# Side-chain replacements in a nanobody against HPr

The target is the phosphocarrier protein HPr from Corynebacterium.

Target sequence: MATQHVHVGSKVGIHARPASVIAERASRFQEEILIELIDSPEPDNEPADASSTLMLMALGAGYGDEVTITSTNAVAVEQIAQLIAQDLSD

Starting nanobody, numbered sequentially along the chain: EVQLVESGGGLVQPGRSLTLSCAASGFTVENNELGWYRQAPGKQRELVAAINTLGTSYADSVKGRFTISRDNAKNSIYLQMNSLRPEDTALYYCAAVLPSTMKLYWGQGTQVTVSS

Modelled complex:
């Protein structure tokens, strides 16, 4: 298992456009990629499958929030982390 | 105009099953991601299940009991709810995300009540 922590770089948070960009890239890997919001105020907040735009949006991750990316594929973790850290708002 | 219309809610006893339907118009379910959300009294709305071109995803609380499915010919999605529990009582919403508009679209909701 590879794990990385990053801060959300999209000024609007992980909304529909950033989530769709992340989900499209995640879908190119065969391995499951899970994203989890660190210190979520919602007690039943669950890790999101990075290939699902709706699950990514459901995280409730805003600009600057910290998330954990986990996968058995370390390259996937690196690439998804870089996308999450970028401002994908436009 | 994007519209999502849910149906199939009702009052059922614990352990029974119910099927929810969501008819979409203004876009195709085949090419977009849709999901079911629920909101129980006093709780925030939560994603229950999602379906896209790659597959399906479920909340842990419903995994193994609920199944999301799609019928492209009817431009609809469904939620098969088996082994219902009182804690599944909620207003259930169909939702879709259209990246072209960068919006999350909602239906009106259908009430599911699981009670003896």
């Amino acid at each position: 298992m590879a794990t990385q922590h990053v801060h959300v770089g999209s000024k609007v948070g992980i909304h529909a456009r950033p989530a769709s960009v992340i989900a499209e890239r995640a879908s190119r890997f065969q391995e499951e990629i899970l994203i989890e919001l660190i210190d979520s105020p919602e007690p039943d907040n669950e890790p999101a499958d990075a290939s699902s735009t709706l699950m990514l949006m459901a995280l409730g991750a805003g600009y600057g929030d910290e998330v954990t990316i986990t996968s058995t594929n370390a390259v996937a973790v690196e690439q998804i982390a870089q996308l999450i850290a970028q401002d994908l708002s436009d | 105009e994007v519209q999502l219309v849910e149906s199939g809610g009702g009052l059922v006893q614990p352990g029974r099953s119910l099927t929810l339907s969501c008819a979409a118009s203004g876009f195709t379910v085949e090419n977009n991601e849709l999901g079911w959300y629920r909101q129980a009294p006093g709780k925030q709305r939560e994603l229950v299940a999602a379906i896209n071109t790659l597959g399906t995803s479920y909340a842990d609380s419903v995994k193994g009991r609920f199944t999301i499915s799609r019928d492209n010919a009817k431009n609809s999605i469904y939620l098969q709810m088996n082994s219902l529990r009182p804690e599944d009582t909620a207003l259930y919403y169909c939702a879709a995300v259209l990246p072209s508009t960068m919006k999350l679209y909602w239906g009106q909701g259908t009430q599911v009540t699981v009670s003896s």

All structures and outcomes here are computed predictions, unverified by experiment.

## Candidate 1: valine in place of Gly35

When introduced into this binder, valine in place of Gly35 is predicted to impair binding severely. This CDR1 glycine only grazes target Leu54, and the variant has no reliable pose. There may be no room for a branched side chain, and glycine stays.

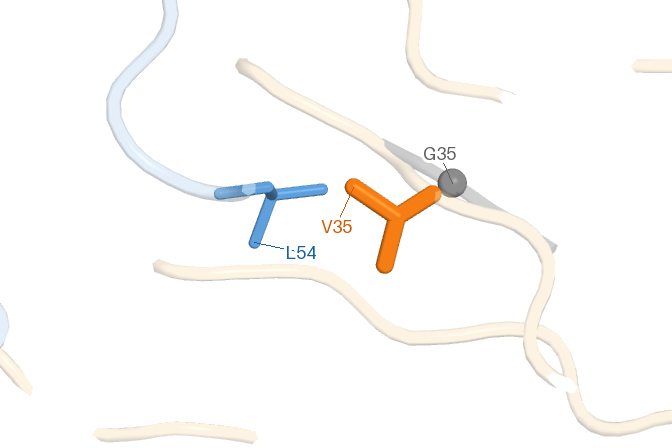
Valine (orange) in place of binder Gly35 (gray), overlaid on the earlier pose beside target Leu54 (blue). The close-ups each come from a single predicted structure, whose polar contacts are dashed; the discussion ignores those that don't recur across predictions.

## Candidate 2: asparagine in place of Gly35

With asparagine in place of Gly35, the starting design becomes a far weaker predicted binder. No dependable pose emerges. Since a polar side chain fares as poorly as a hydrophobic one, bulk is the likely problem.

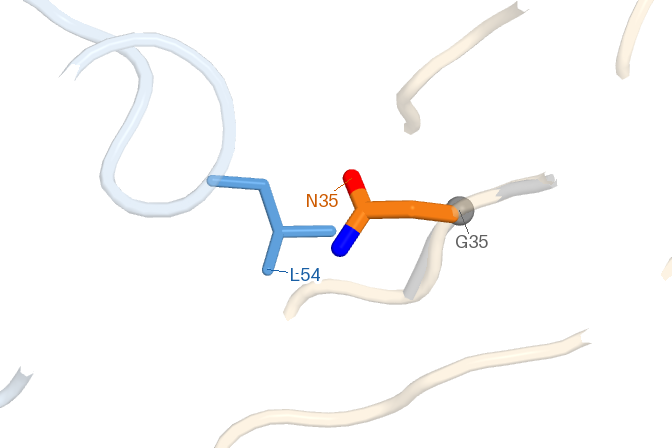
Asparagine in place of binder Gly35, overlaid on the earlier pose beside target Leu54.

## Candidate 3: alanine in place of Met102

Alanine in place of binder Met102 is flagged for a predicted affinity gain. Both side chains rest against target Arg17 from CDR3, so the contacts do not explain the difference. Perhaps alanine keeps the contact without the cost of ordering a long, flexible chain. This becomes the best design so far.

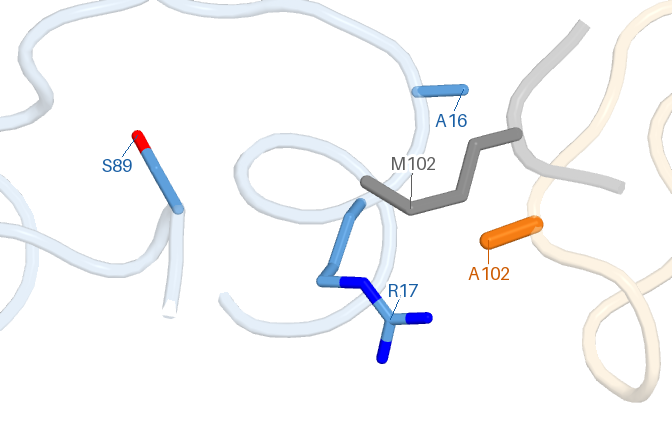
Alanine in place of binder Met102, with target Ala16, Arg17 and Ser89.

## Candidate 4: glutamine in place of Glu33

In this binder, glutamine in place of Glu33 greatly impairs modelled binding. The CDR1 glutamate lies against target Ser52, Thr53 and Leu54, hydrogen bonding to the serine and to the backbone of the other two. The variant cannot be placed with confidence. Glutamine has similar reach, which suggests that the charged carboxylate matters.

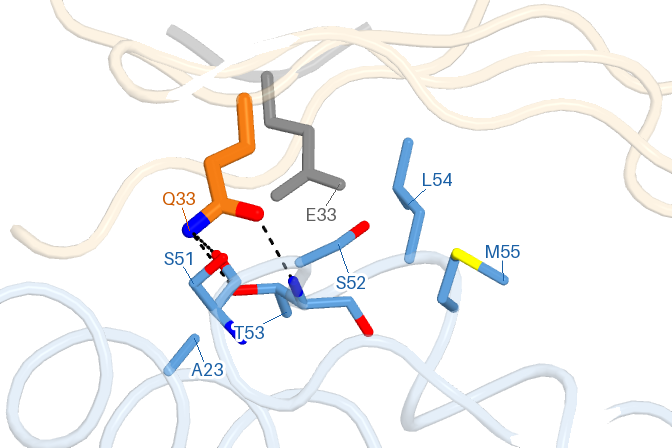
Glutamine in place of binder Glu33, with target Ser51 through Met55.

## Candidate 5: serine in place of Glu33

As a variant of the best design so far, the nanobody with serine in place of Glu33 is expected to bind far more weakly. Its pose is uncertain. Serine can hydrogen bond, but is neutral and probably too short to bridge target Ser52 and the neighbouring backbone.

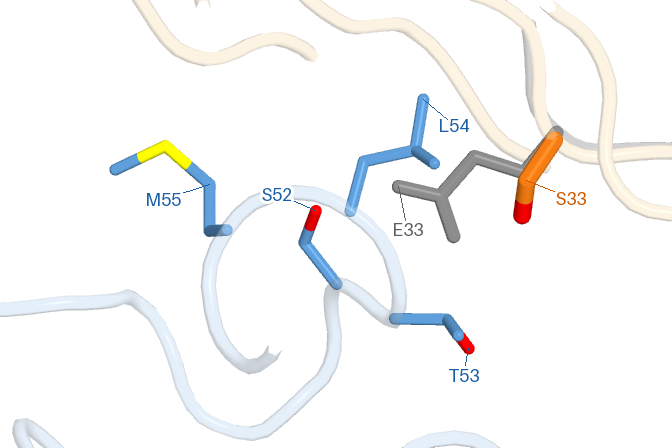
Serine in place of binder Glu33, overlaid on the earlier pose with target Ser52 through Met55.

## Candidate 6: aspartate in place of Glu33, arginine in place of Leu34 and Asn52

Aspartate in place of binder Glu33, with arginines in place of Leu34 and Asn52, is flagged for a large predicted affinity loss. Beforehand, Glu33 makes its hydrogen bonds, Leu34 brushes target Leu54, and Asn52 in CDR2 hydrogen bonds to the backbone of target Ser51. Afterwards there is no convincing pose. A shorter acid or the bulky arginines could be responsible.

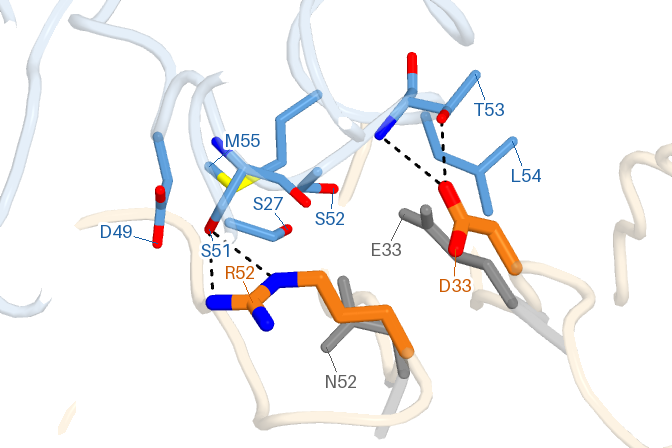
Aspartate in place of binder Glu33 and arginine in place of Asn52, with target Ser27, Asp49 and Ser51 through Met55.

## Candidate 7: tyrosine in place of Leu104

Introducing tyrosine in place of binder Leu104 sharply impairs predicted binding. The CDR3 leucine makes a hydrophobic contact with target Met57, whereas the variant has no settled position. A larger, rigid ring with a polar tip may fit poorly here.

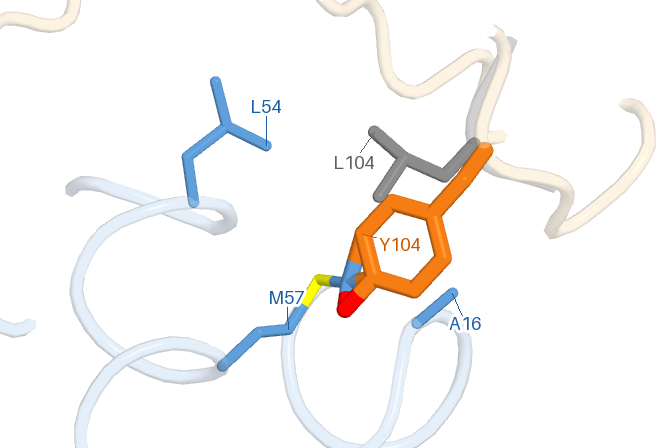
Tyrosine in place of binder Leu104, with target Ala16, Leu54 and Met57.

## Candidate 8: valine in place of Ala102

With valine in place of Ala102, the nanobody is a weaker predicted binder than the best design so far. Valine keeps the contact with target Arg17 and adds target Ala16, so more contact need not help. Alanine outperforms both valine and methionine, suggesting a preference for a small residue, and it stays.

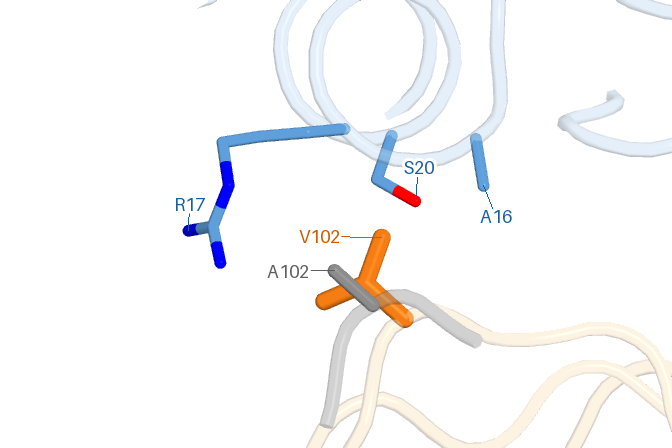
Valine in place of binder Ala102, with target Ala16, Arg17 and Ser20.

## Candidate 9: aspartate in place of Val97

Aspartate in place of binder Val97 is flagged for a steep drop in computed affinity. The CDR3 valine nestles against target Thr53 and Leu54, and the variant yields no trustworthy pose. Burying a charge against this largely nonpolar patch is probably costly.

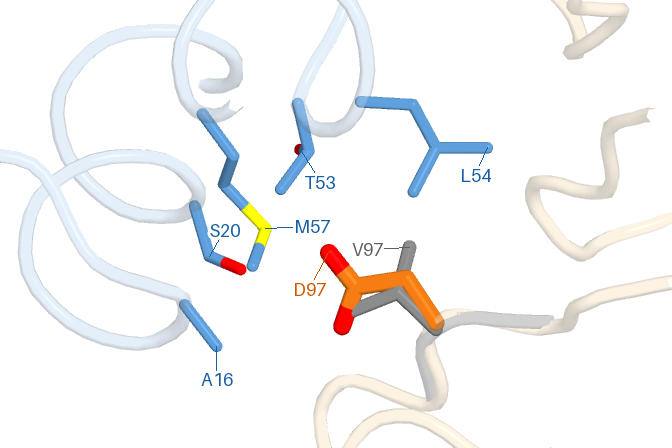
Aspartate in place of binder Val97, overlaid on the earlier pose with target Thr53, Leu54 and Met57.

## Candidate 10: phenylalanine in place of Glu33, tyrosine in place of Ser57, tryptophan in place of Val97

Introduced together into the binder, phenylalanine in place of Glu33, tyrosine in place of Ser57 and tryptophan in place of Val97 severely impair modelled binding. The original residues cover target Ser52 through Met55, with binder Ser57 touching the methionine. The variant cannot be positioned reliably. Losing the glutamate might suffice, but the effects cannot be separated.

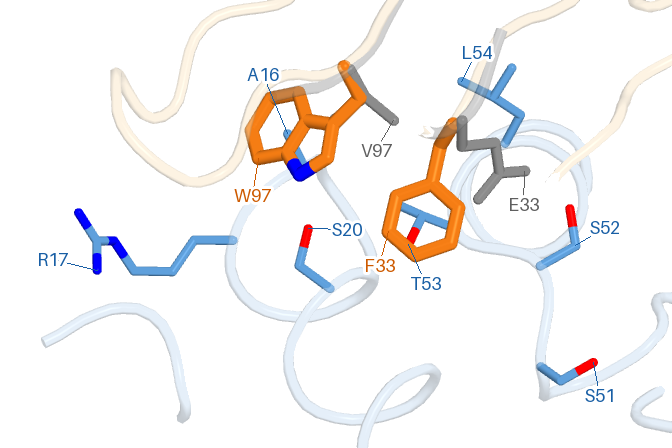
Phenylalanine in place of binder Glu33 and tryptophan in place of Val97, overlaid on the earlier pose with target Ser51 through Leu54.

## Candidate 11: arginine in place of Gly35, leucine in place of Val97, valine in place of Ala102

The nanobody with arginine in place of Gly35, leucine in place of Val97 and valine in place of Ala102 is a far weaker predicted binder. The old residues meet target Leu54, Thr53 and Arg17, while the new arrangement is unresolved. Earlier candidates make crowding at binder positions 35 and 102 plausible, and leucine's own effect is unknown.

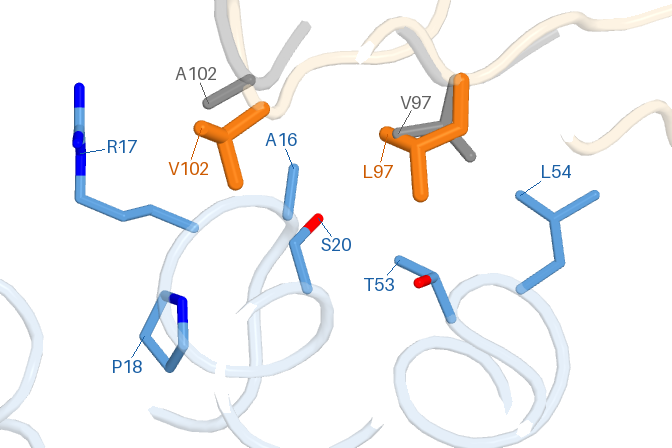
Leucine in place of binder Val97 and valine in place of Ala102, overlaid on the earlier pose with target Ala16, Arg17, Thr53 and Leu54.

## Candidate 12: tryptophan in place of Glu33

Tryptophan in place of binder Glu33 is flagged for a large predicted affinity loss. No clear pose results, probably because the bulky indole cannot accept the hydrogen bonds that glutamate receives from target Ser52 and the adjacent backbone.

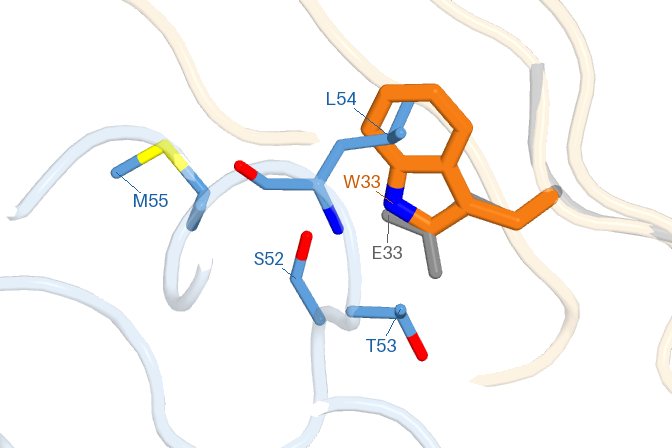
Tryptophan in place of binder Glu33, overlaid on the earlier pose with target Ser52 through Met55.

## Candidate 13: valine in place of Leu54, phenylalanine in place of Pro99, glutamate in place of Lys103

When introduced into the binder, valine in place of Leu54, phenylalanine in place of Pro99 and glutamate in place of Lys103 improve predicted binding. In CDR2, valine retains leucine's contact with target Ser27. In CDR3, phenylalanine skims target Glu24 where proline has no lasting contact, and neither residue at position 103 steadily touches the target. These small differences do not reveal which replacement helps. All three join Ala102 in the best design so far.

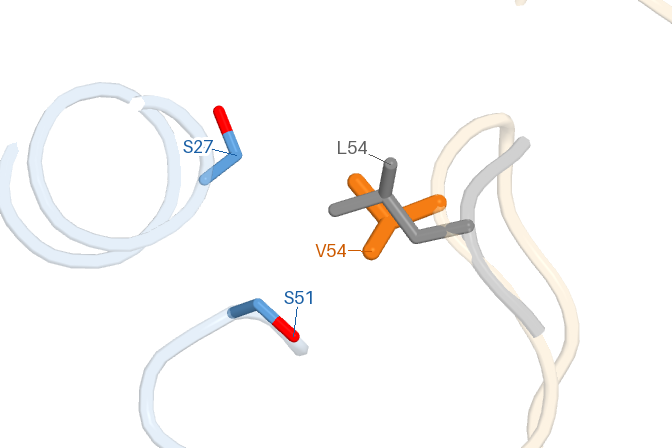
Valine in place of binder Leu54, with target Ser27 and Ser51.

## Candidate 14: threonine in place of Glu33

With threonine in place of Glu33, the updated nanobody is expected to bind far more weakly. Its placement is unreliable. Like serine, threonine presumably lacks the reach and charge to reproduce glutamate's bonds to target Ser52, Thr53 and Leu54.

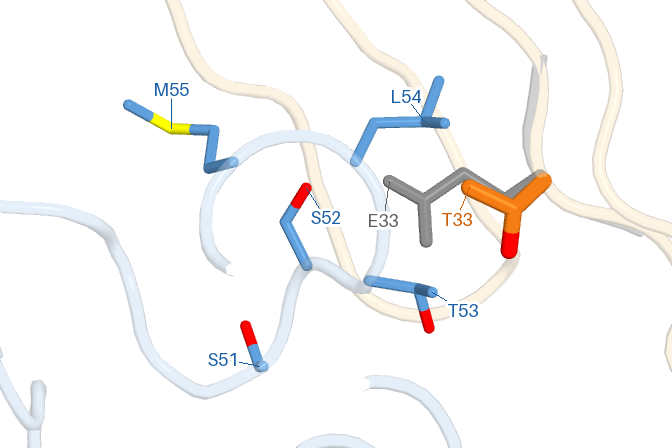
Threonine in place of binder Glu33, overlaid on the earlier pose with target Ser51 through Met55.

## Candidate 15: phenylalanine in place of Ser57

Phenylalanine in place of binder Ser57 is flagged for a large predicted affinity gain. The CDR2 serine touches only target Met55, while phenylalanine also lies against target Asp49 and Ser52. Aromatic rings pair well with methionine, and this one likely covers surface that serine leaves exposed. It is carried into the best design so far.

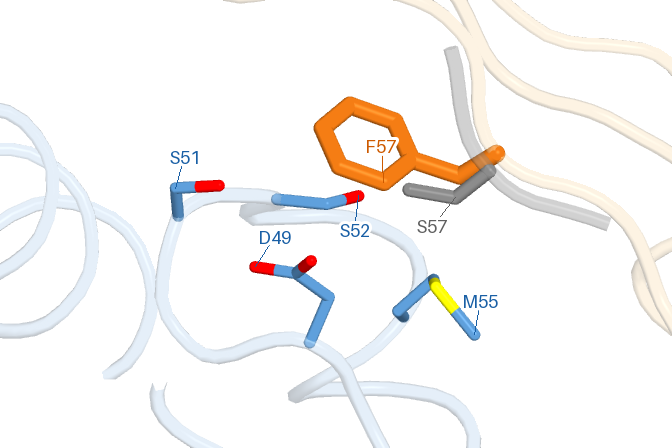
Phenylalanine in place of binder Ser57, with target Asp49, Ser51, Ser52 and Met55.

## Candidate 16: glutamine in place of Phe57

In this binder, glutamine in place of Phe57 greatly impairs computed binding. Glutamine still reaches target Asp49 and Met55 but loses target Ser52. A flexible polar chain seems a poor substitute for a broad hydrophobic face, so phenylalanine stays.

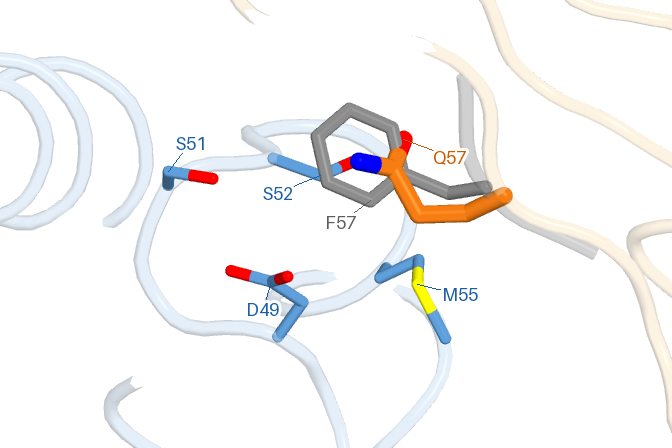
Glutamine in place of binder Phe57, with target Asp49, Ser51, Ser52 and Met55.

## The resulting design

The best design overall is candidate 15, predicted to bind far better than the starting nanobody and modelled with a confident interface. It carries Val54, Phe57, Phe99, Ala102 and Glu103.

Final sequence: EVQLVESGGGLVQPGRSLTLSCAASGFTVENNELGWYRQAPGKQRELVAAINTVGTFYADSVKGRFTISRDNAKNSIYLQMNSLRPEDTALYYCAAVLFSTAELYWGQGTQVTVSS

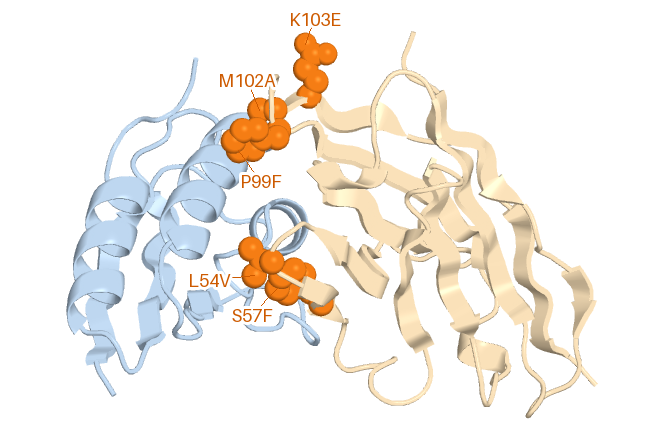
The final complex, with the target pale blue, the binder pale orange and side chains that differ from the start as orange spheres.

## What this target wants from a binder

The predictions favor a binder centred on target Ser51 through Met55. Binder Glu33 supplies the main hydrogen bonds, supported by Asn52. Binder Tyr37, Leu47, Ala50 and Val97 surround target Leu54 with largely hydrophobic surface. Framework Asp60 makes a backbone hydrogen bond to target Glu46, although their like charges lie close and no alternative is tested.

They also favor phenylalanine at binder position 57, against target Asp49, Ser52 and Met55, and a small alanine at 102, beside target Arg17. Binder Val54, Phe99 and Glu103 are supported only as a group.

Within the binder, the predictions argue against replacing Glu33, even with glutamine, and against adding a side chain at Gly35. They also disfavor aspartate at 97, tyrosine at 104, valine or methionine at 102, and serine or glutamine at 57.